The target, a blue (type 1) copper domain-containing protein from Alphaproteobacteria: MLLVAAAELAGAAATHRIVQKGRAFGVGEIAINRGDTLLFTNEDEFLHQIYVASGGMTFDSNEQPPGQTIDVHFPSSGAFTVRCHIHPKMLLTVHVQ
The starting binder, an antibody Fv with its heavy-chain and light-chain variable domains: VH: EVQLQQSGAELVRPGALVKLSCKASGFISTNDSVHWVKQRPEQGLELIGWILLGNGKTIYDPKFQDKASITADTSSNTAYLQLSSLTSEDTAVYYCARRGNRKITYWGQGTTLTVSS VL: DIKMTQSPSSMSASLGESVTITCKASRDIEKSLSWYQQKPWKSPKTLIYYTDKLTDGVPSRFSGSGSGQDYSLTISSLESDDTATYYCLQRLFLPLTFGSGTKLELK

Co-folded model of the target and the binder:
Amino acid sequence: MLLVAAAELAGAAATHRIVQKGRAFGVGEIAINRGDTLLFTNEDEFLHQIYVASGGMTFDSNEQPPGQTIDVHFPSSGAFTVRCHIHPKMLLTVHVQ
Amino acid sequence: EVQLQQSGAELVRPGALVKLSCKASGFISTNDSVHWVKQRPEQGLELIGWILLGNGKTIYDPKFQDKASITADTSSNTAYLQLSSLTSEDTAVYYCARRGNRKITYWGQGTTLTVSS
Amino acid sequence: DIKMTQSPSSMSASLGESVTITCKASRDIEKSLSWYQQKPWKSPKTLIYYTDKLTDGVPSRFSGSGSGQDYSLTISSLESDDTATYYCLQRLFLPLTFGSGTKLELK
């Protein structure tokens, strides 16, 4: 269908953009609703590899080259931690309501 | 377990074009990648490039940018390496290697390419 | 490109000895380094990833260490089966680059 009504987009799960730059996520934490998507974009000139190993969730992006975008979905309400295998100081706390 | 089966040996003339294949068996994640590695006789390993299977994005070593073309067919779990304008410098064994997690875990058996006039 | 300077290019050692192979990167590669073993006429095999993590099935006599620009692979209690060429690979900056290899022979 050509049309996705504005109400349908507003009623559909939301997408939240997270930028990886300077060996950091753009924010240290974020609150999202169940069913929402986090969209991670690698804006550094080197590889990242983001993962989640908390809250009963296991996810690994594998190698994420410059410009690569990764969609992450969270299975339940709760708190989750997104980290990078390459850059241990990178951390984003995700609160799913 | 994942196994990588590469296409058979090739004997080709200078200036020709060849397409090598690497078929993966077993489970394939959309986050997986396939790497291609060149090894000339009595020489070390050189990375040619790789492809992300989920979106088809390719990354090349600059010295292979005009020599190699990497593609994949996700319906058949097969990656391809196409080499053009072949010269004797292209005579080598070519390996595919599958990258899933943060490690390269699986290597194909290698394909010998001989460029001879 | 990141230059990986691997040394020595070759070495001989006796059964039961320990040997150390080094790789120096031209930049800080933040421990993003793997080690591979290639026996004659065989495909390479991954030994170690992320500096010091052993791949499943690799004997504990293989160990890796390093940080920044300087990395090493140590093989303790050498066995005849360790005759091979060993390569490092940096996996942080594109293009990914191998060291030139170290050929290990047992006396």
């Amino acid at each position: 269908m050509l049309l996705v009504a504005a109400a349908e987009l507003a009623g559909a799960a939301a997408t939240h953009r997270i930028v990886q730059k300077g060996r950091a996520f753009g924010v240290g934490e974020i609150a999202i609703n169940r069913g929402d998507t986090l969209l991670f974009t690698n804006e550094d000139e080197f590889l990242h590899q983001i993962y989640v190993a908390s809250g009963g969730m296991t996810f690994d992006s594998n190698e994420q080259p410059p410009g690569q975008t990764i969609d992450v979905h969270f299975p339940s309400s709760g708190a989750f931690t997104v980290r990078c295998h390459i850059h241990p100081k990178m951390l984003l706390t995700v609160h799913v309501q | 377990e994942v196994q990588l089966q590469q296409s058979g040996a090739e004997l080709v003339r200078p200036g020709a074009l060849v397409k090598l294949s690497c078929k993966a068996s077993g489970f394939i994640s959309t986050n997986d990648s396939v790497h291609w590695v060149k090894q000339r006789p009595e020489q070390g390993l050189e990375l040619i490039g790789w492809i992300l299977l989920g979106n088809g994005k390719t990354i090349y070593d600059p010295k292979f940018q005009d020599k190699a073309s990497i593609t994949a067919d996700t319906s058949s779990n097969t990656a391809y390496l196409q080499l053009s304008s072949l010269t004797s410098e292209d005579t080598a064994v070519y390996y595919c290697a599958r990258r899933g997690n943060r490690k390269i875990t699986y290597w194909g058996q290698g394909t010998t390419l001989t460029v001879s006039s | 490109d990141i230059k990986m300077t691997q040394s020595p290019s070759s070495m001989s050692a006796s059964l039961g000895e320990s040997v150390t192979i080094t790789c120096k990167a031209s930049r800080d590669i933040e421990k993003s380094l793997s080690w591979y073993q290639q026996k004659p006429w065989k495909s390479p095999k991954t030994l170690i990833y992320y500096t010091d993590k052993l791949t499943d099935g690799v004997p504990s006599r293989f160990s890796g260490s390093g940080s920044g620009q300087d990395y090493s692979l140590t093989i303790s209690s050498l066995e005849s089966d360790d005759t091979a060429t060993y390569y490092c690979l940096q996996r942080l900056f594109l293009p990914l680059t191998f060291g030139s290899g170290t050929k290990l022979e047992l006396k």

Blue copper proteins are best known as small electron carriers. The starting antibody is modelled on a patch of this one built mostly from loops, with a strand alongside. Residues are numbered sequentially along each chain as shown, so antibody numbering schemes don't apply.

Target Glu63 sits near the middle of the patch. Heavy-chain Arg99 and light-chain Arg91 both form salt bridges with it, and heavy-chain Trp50 rests against it. To one side, light-chain Leu92, Phe93 and Leu94 cover target Phe46 and Leu47. Light-chain Glu30 reaches target Arg23 and His87, while heavy-chain Asn31 works along target Asp60, Ser61 and Asn62. Every structure and every effect below is computed, not measured in a laboratory. Each trial is compared with the incumbent, the best design so far.

How would you label the light-chain double mutant Y50R plus R91K with respect to predicted binding: gain, loss or neutral? Loss, and a large one; the incumbent stays. Light-chain Tyr50 (CDR-L2) only grazes target His85, Ile86 and Pro88, while Arg91 (CDR-L3) holds the salt bridge to target Glu63. With both changed, the model can't place either new side chain reliably. Lysine keeps the positive charge at 91, so charge alone may not be enough there, but the trial can't separate the two mutations.

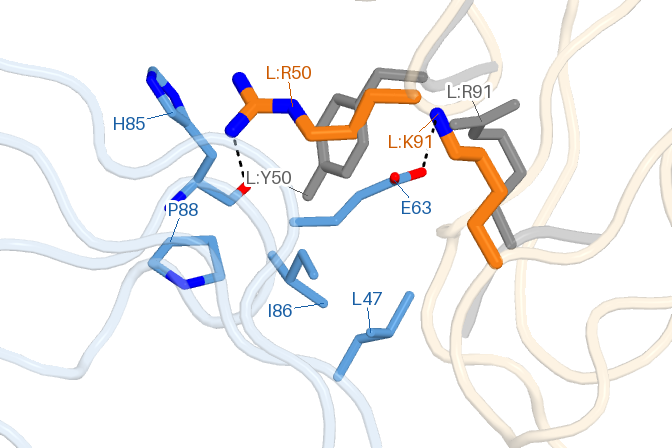
Light-chain Y50R and R91K near target Glu63, His85 and Ile86, with old side chains in gray, new ones in orange and target residues in blue. These views use one predicted model apiece and draw its polar contacts as dashes; the text follows the consensus of the predictions, so the two can differ.

Would light-chain E30Q be expected to bind the target more tightly or more loosely than the incumbent? Much more loosely, by the prediction, so it is set aside. Glu30, in CDR-L1, makes a salt bridge with target Arg23 and a hydrogen bond to target His87. Glutamine is nearly the same size but neutral, and its placement comes out uncertain. The likely reason is the missing negative charge opposite Arg23.

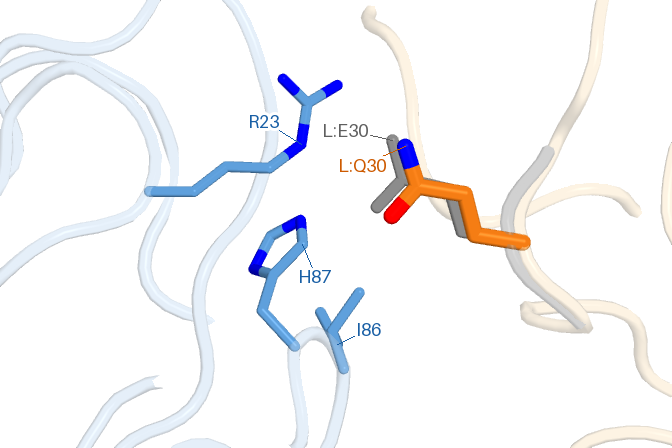
Light-chain E30Q beside target Arg23, Ile86 and His87.

Does combining heavy-chain N31M with light-chain R91Y give a tighter predicted hold on the target? Seemingly not; the grip loosens greatly, and the incumbent remains. Asn31, in CDR-H1, hydrogen-bonds to the backbone of target Asp60, touches Ser61 and Asn62, and adds a backbone hydrogen bond to Asn62. Methionine's side chain can't replace the polar part of that work, and tyrosine at light-chain 91 gives up the positive charge facing target Glu63. Either change could plausibly hurt, but they are tested only together, and neither new residue is placed with confidence.

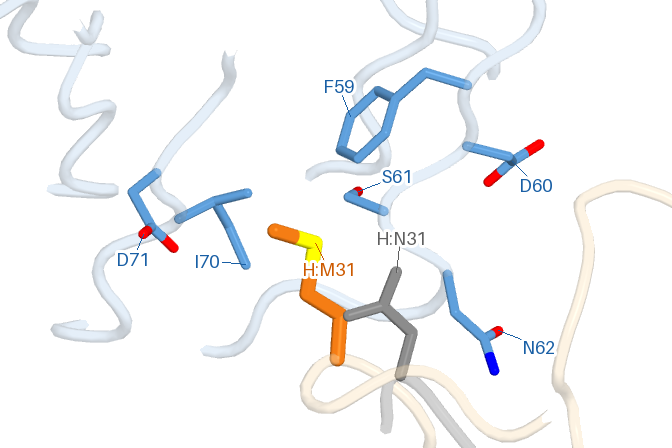
Heavy-chain N31M near target Asp60, Ser61 and Asn62.

Is light-chain R27N tolerated without loss of predicted affinity? Yes, affinity is essentially unchanged, though with no gain the incumbent keeps its place. Arg27 lies in CDR-L1 but has no steady contact with the target, and neither does the asparagine. Heavy-chain Trp50 loses its contact with target Leu47 in this model, apparently at little cost. A residue that does no work at the interface is, unsurprisingly, easy to swap.

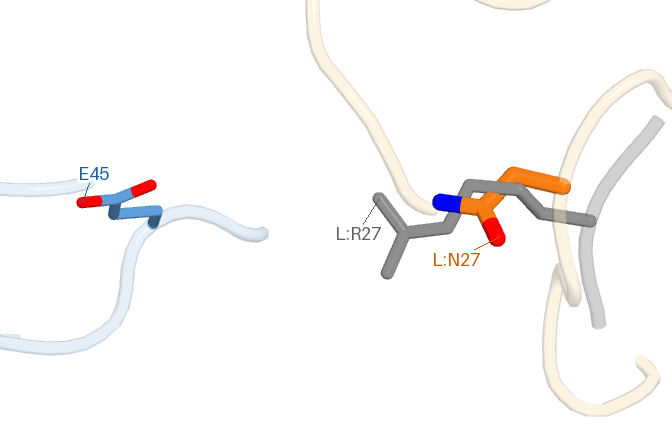
Light-chain R27N, with target Glu45 the nearest residue drawn.

Light-chain L92W: a better binder, a worse one or an equivalent, going by the prediction? Worse, by a wide margin, so the incumbent stands. Leu92, in CDR-L3, sits against target Phe46 and shares a backbone-to-backbone hydrogen bond with target Leu47. Tryptophan is also largely nonpolar, so greasiness isn't what goes missing. Its much greater bulk may simply not fit, and the model finds no dependable position for it.

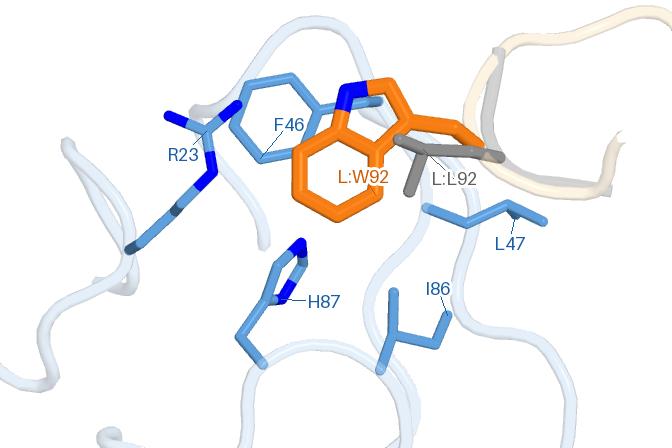
Light-chain L92W near target Phe46 and Leu47.

Does light-chain L92K compromise predicted binding relative to the incumbent? Yes, severely, and it is not carried forward. The leucine being replaced is the same one, resting on target Phe46 with its backbone tied to target Leu47. Lysine puts a charged end where a nonpolar side chain meets an aromatic ring, which is probably a poor trade. Again the new residue has no trustworthy placement.

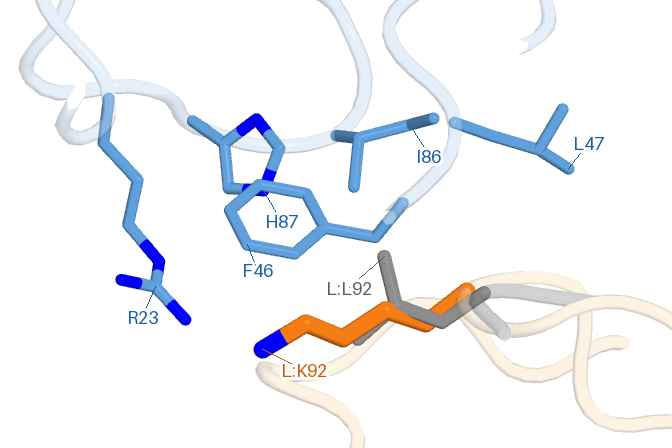
Light-chain L92K near target Phe46 and Leu47.

Label heavy-chain L52K for predicted binding: gain, loss or neutral? Gain, and a large one, so this design becomes the incumbent. Leu52, in CDR-H2, merely rests against target Gln68. Lys52 hydrogen-bonds to Gln68 and to the backbone of target Ser61 and Glu63, and lies against Asn62. Elsewhere, heavy-chain Ser33 and His35 gain hydrogen bonds to Glu63, while Trp50 lets go of Leu47. A long side chain with a charged, hydrogen-bonding end seems to suit this polar stretch better than a greasy one.

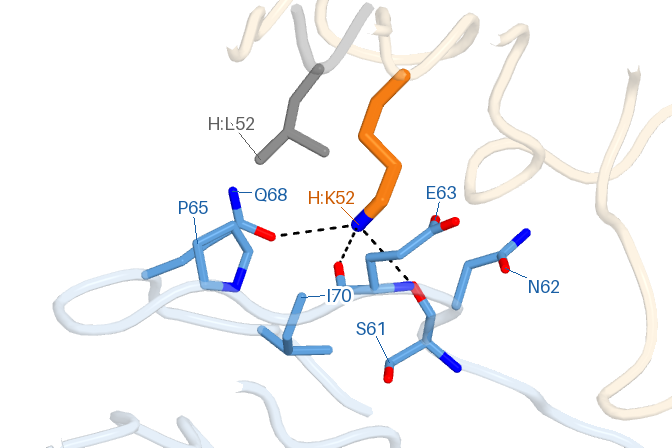
Heavy-chain L52K near target Ser61, Asn62, Glu63 and Gln68.

Could you say whether heavy-chain K52T makes the new incumbent a tighter or a looser predicted binder? Far looser, unfortunately, so Lys52 stays. Threonine can form hydrogen bonds, but it is short and uncharged, and here it makes no steady contact with the target. All of Lys52's bonds vanish, along with those from heavy-chain Ser33 and His35 to target Glu63 and Trp50's contact with the same residue. Reach, charge or both may be what's missing.

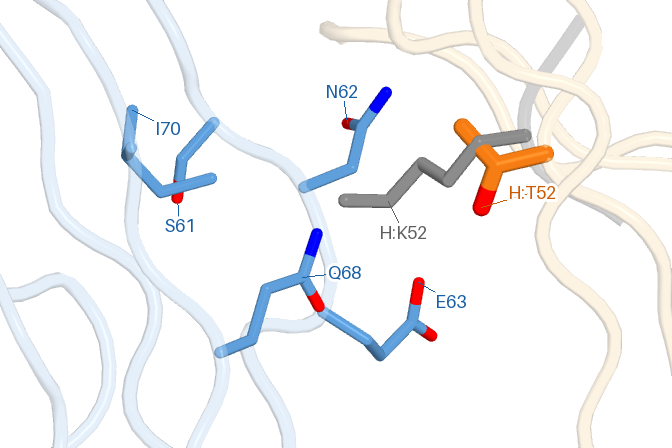
Heavy-chain K52T near target Ser61, Asn62, Glu63 and Gln68.

Does light-chain E30Y hold on to the target more tightly in the prediction? Seemingly not; its grip is much weaker, and the incumbent is kept. Unlike glutamine at this position, tyrosine does get a clear placement: it hydrogen-bonds to target Arg23 and lies against it. What goes is the salt bridge with Arg23 and the hydrogen bond to target His87. Touching Arg23 is apparently no substitute for a negative charge facing it.

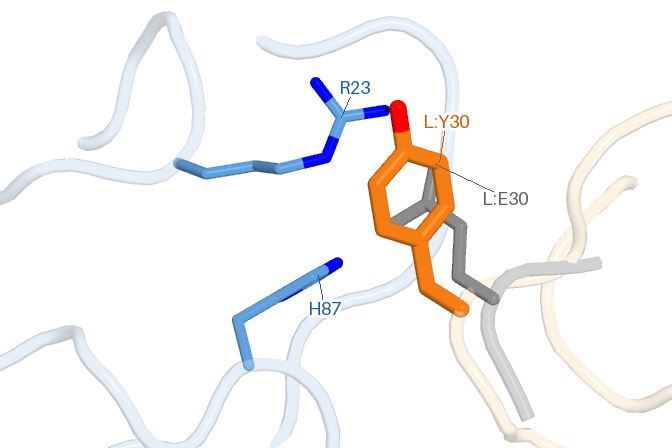
Light-chain E30Y beside target Arg23 and His87.

Is heavy-chain R99T tolerated without loss of predicted affinity? Yes, it comes out about even, so the incumbent stays. Arg99, in CDR-H3, hydrogen-bonds to target Gln49, forms a salt bridge with Glu63 and makes a backbone hydrogen bond to Asn62. Thr99 loses the link to Gln49 and the salt bridge, but keeps the backbone bond and finds a hydrogen bond to Glu63. Those remaining contacts may be enough in this setting.

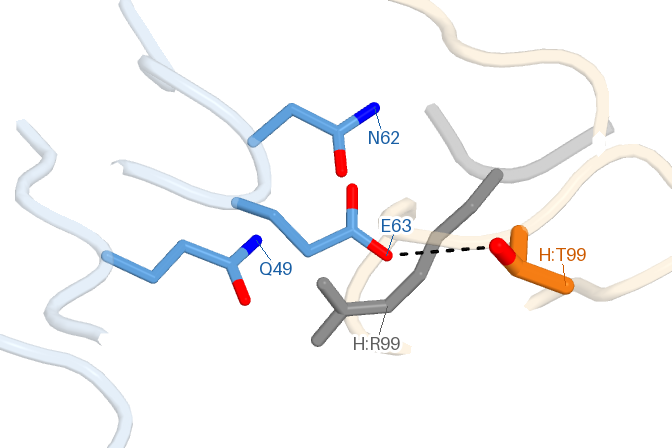
Heavy-chain R99T near target Gln49, Asn62 and Glu63.

How does heavy-chain R102H rate on predicted binding: better, worse or equivalent? Equivalent, so nothing changes hands. Arg102, in CDR-H3, lies against target His85. His102 does the same and adds a hydrogen bond to it. That extra bond brings no visible benefit, and the contacts don't explain why.

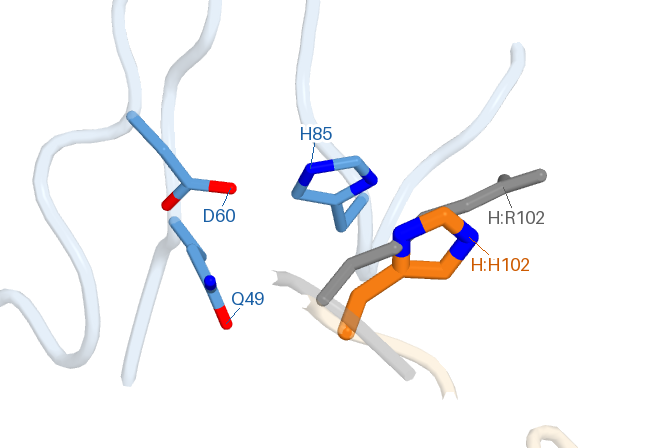
Heavy-chain R102H near target His85.

Does heavy-chain S33D compromise predicted binding relative to the incumbent? No, it roughly matches it, and the incumbent is retained. Ser33, in CDR-H1, hydrogen-bonds to target Glu63. Asp33 bonds to that residue's backbone instead, but brings a second negative charge close to Glu63's own. Heavy-chain Trp50's contact with Glu63, Lys52's bond to Gln68 and Arg99's salt bridge all disappear. With so much lost, a level result is surprising, and the contacts don't account for it.

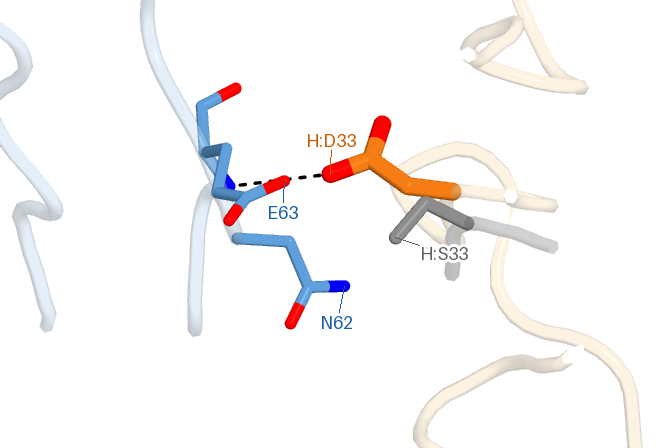
Heavy-chain S33D near target Asn62 and Glu63.

Gain, loss or neutral: which label fits the heavy-chain pair R102I plus I104S in predicted binding? Gain, a plain one, and the pair becomes the incumbent. Ile102 still rests against target His85, as Arg102 did. Residue 104, also in CDR-H3, has no steady target contact before or after. The new feature is next door, where heavy-chain Asn101 now touches target Asp60. A nonpolar side chain may suit the spot by His85, but the trial can't say which mutation deserves the credit.

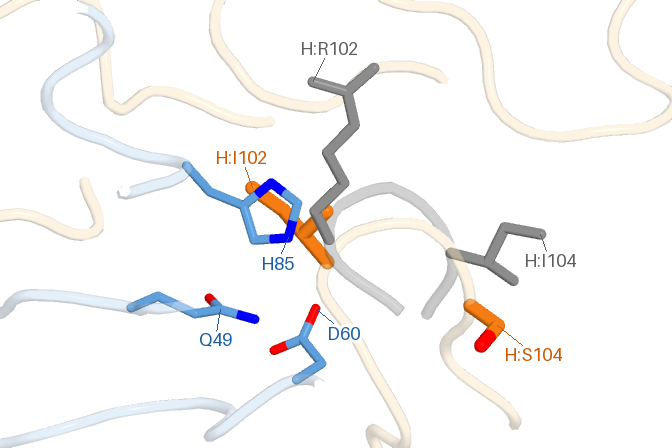
Heavy-chain R102I and I104S near target Gln49, Asp60 and His85.

Would you expect light-chain E30T to bind more tightly or more loosely than the incumbent? Much more loosely, the model predicts, so Glu30 remains. Threonine is small and neutral, and it makes only fleeting contact with target Arg23, Ile86 and His87. The salt bridge and the hydrogen bond to His87 are both gone. Glutamine, tyrosine and threonine differ widely in size and shape, yet all three lack the negative charge and all three fare far worse.

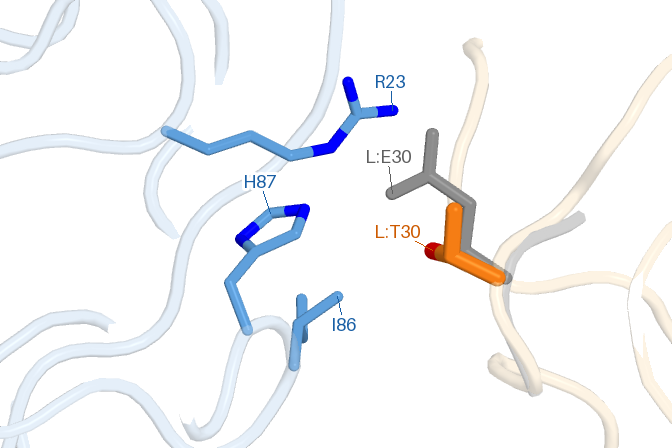
Light-chain E30T near target Arg23, Ile86 and His87.

Does heavy-chain G100V give a tighter predicted grip on the target? Seemingly yes, by a plain margin, and it becomes the incumbent. Gly100, in CDR-H3, has only slight contact with target Asn62; Val100 makes a backbone hydrogen bond to it. Heavy-chain Ile102 also gains a backbone hydrogen bond, to target Asp60. In exchange, Asn31 loses its bond to the backbone of Asp60 and Arg99 loses one to Asn62. Valine is less flexible than glycine, which may help hold the loop in a useful shape.

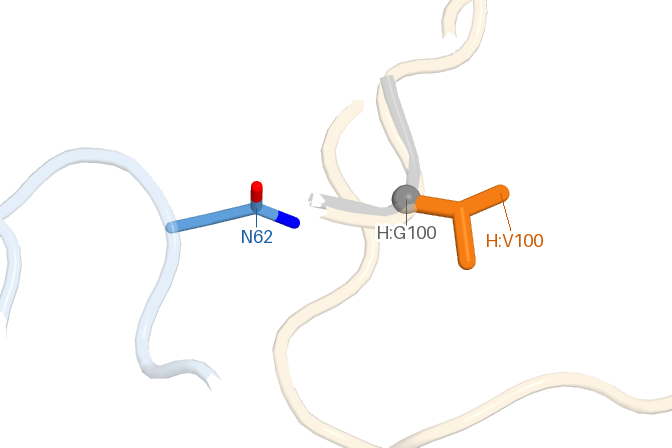
Heavy-chain G100V beside target Asn62.

Is heavy-chain R99T, tried again on this newer incumbent, tolerated without loss of predicted affinity? No, this time affinity drops plainly, and Arg99 stays. Thr99 now has only a faint contact with target Asn62, and the links to Gln49 and Glu63 are gone. Heavy-chain Lys52 and Val100 lose their contacts with Asn62, and Asn101 comes away from Asp60. The same mutation was neutral before the CDR-H3 changes, so the loop around it seems to have come to depend on arginine.

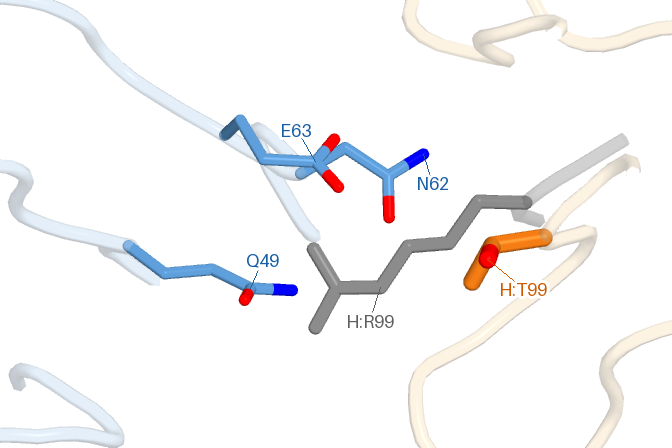
Heavy-chain R99T near target Gln49, Asn62 and Glu63.

The best design overall carries four heavy-chain mutations, L52K, G100V, R102I and I104S, and is predicted to bind far better than the start: VH: EVQLQQSGAELVRPGALVKLSCKASGFISTNDSVHWVKQRPEQGLELIGWIKLGNGKTIYDPKFQDKASITADTSSNTAYLQLSSLTSEDTAVYYCARRVNIKSTYWGQGTTLTVSS VL: DIKMTQSPSSMSASLGESVTITCKASRDIEKSLSWYQQKPWKSPKTLIYYTDKLTDGVPSRFSGSGSGQDYSLTISSLESDDTATYYCLQRLFLPLTFGSGTKLELK

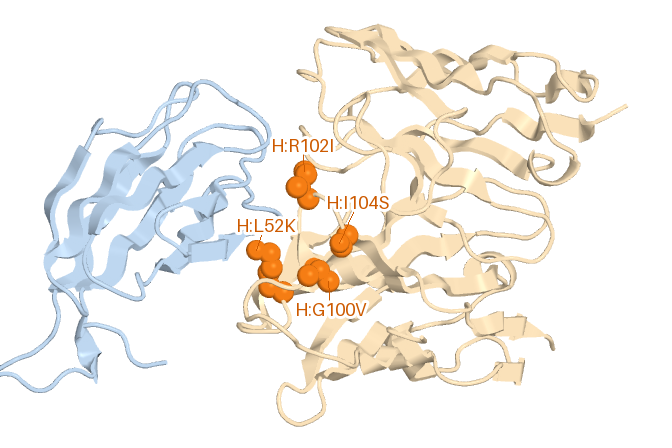
The whole final complex, with the target in pale blue, the binder in pale orange and the side chains that differ from the start as orange spheres.

What do the predictions favor against this target? At heavy-chain 52, a lysine that can reach Gln68 and the backbone of Ser61 and Glu63; leucine and threonine both do far worse. At light-chain 30, a negative charge facing target Arg23, since every neutral replacement tried is costly. At light-chain 92, leucine against Phe46, neither bulkier nor charged.

Target Glu63 draws much of the interface together. Arginine at light-chain 91 looks worth keeping, although both of its replacements were tested alongside other mutations. Arginine at heavy-chain 99 matters in the final loop, even though threonine served equally well earlier. In the same loop, valine at 100 is favored over glycine, and isoleucine at 102 is favored only as a partner to serine at 104. Heavy-chain Asn31 is best left alone, with similar doubt, because methionine was never tried by itself. Light-chain 27 appears free to vary.

The things to avoid are neutralizing the charge that faces Arg23, crowding or charging the spot by Phe46, and shortening the side chain at heavy-chain 52. It also pays to retest a mutation once its neighbors change.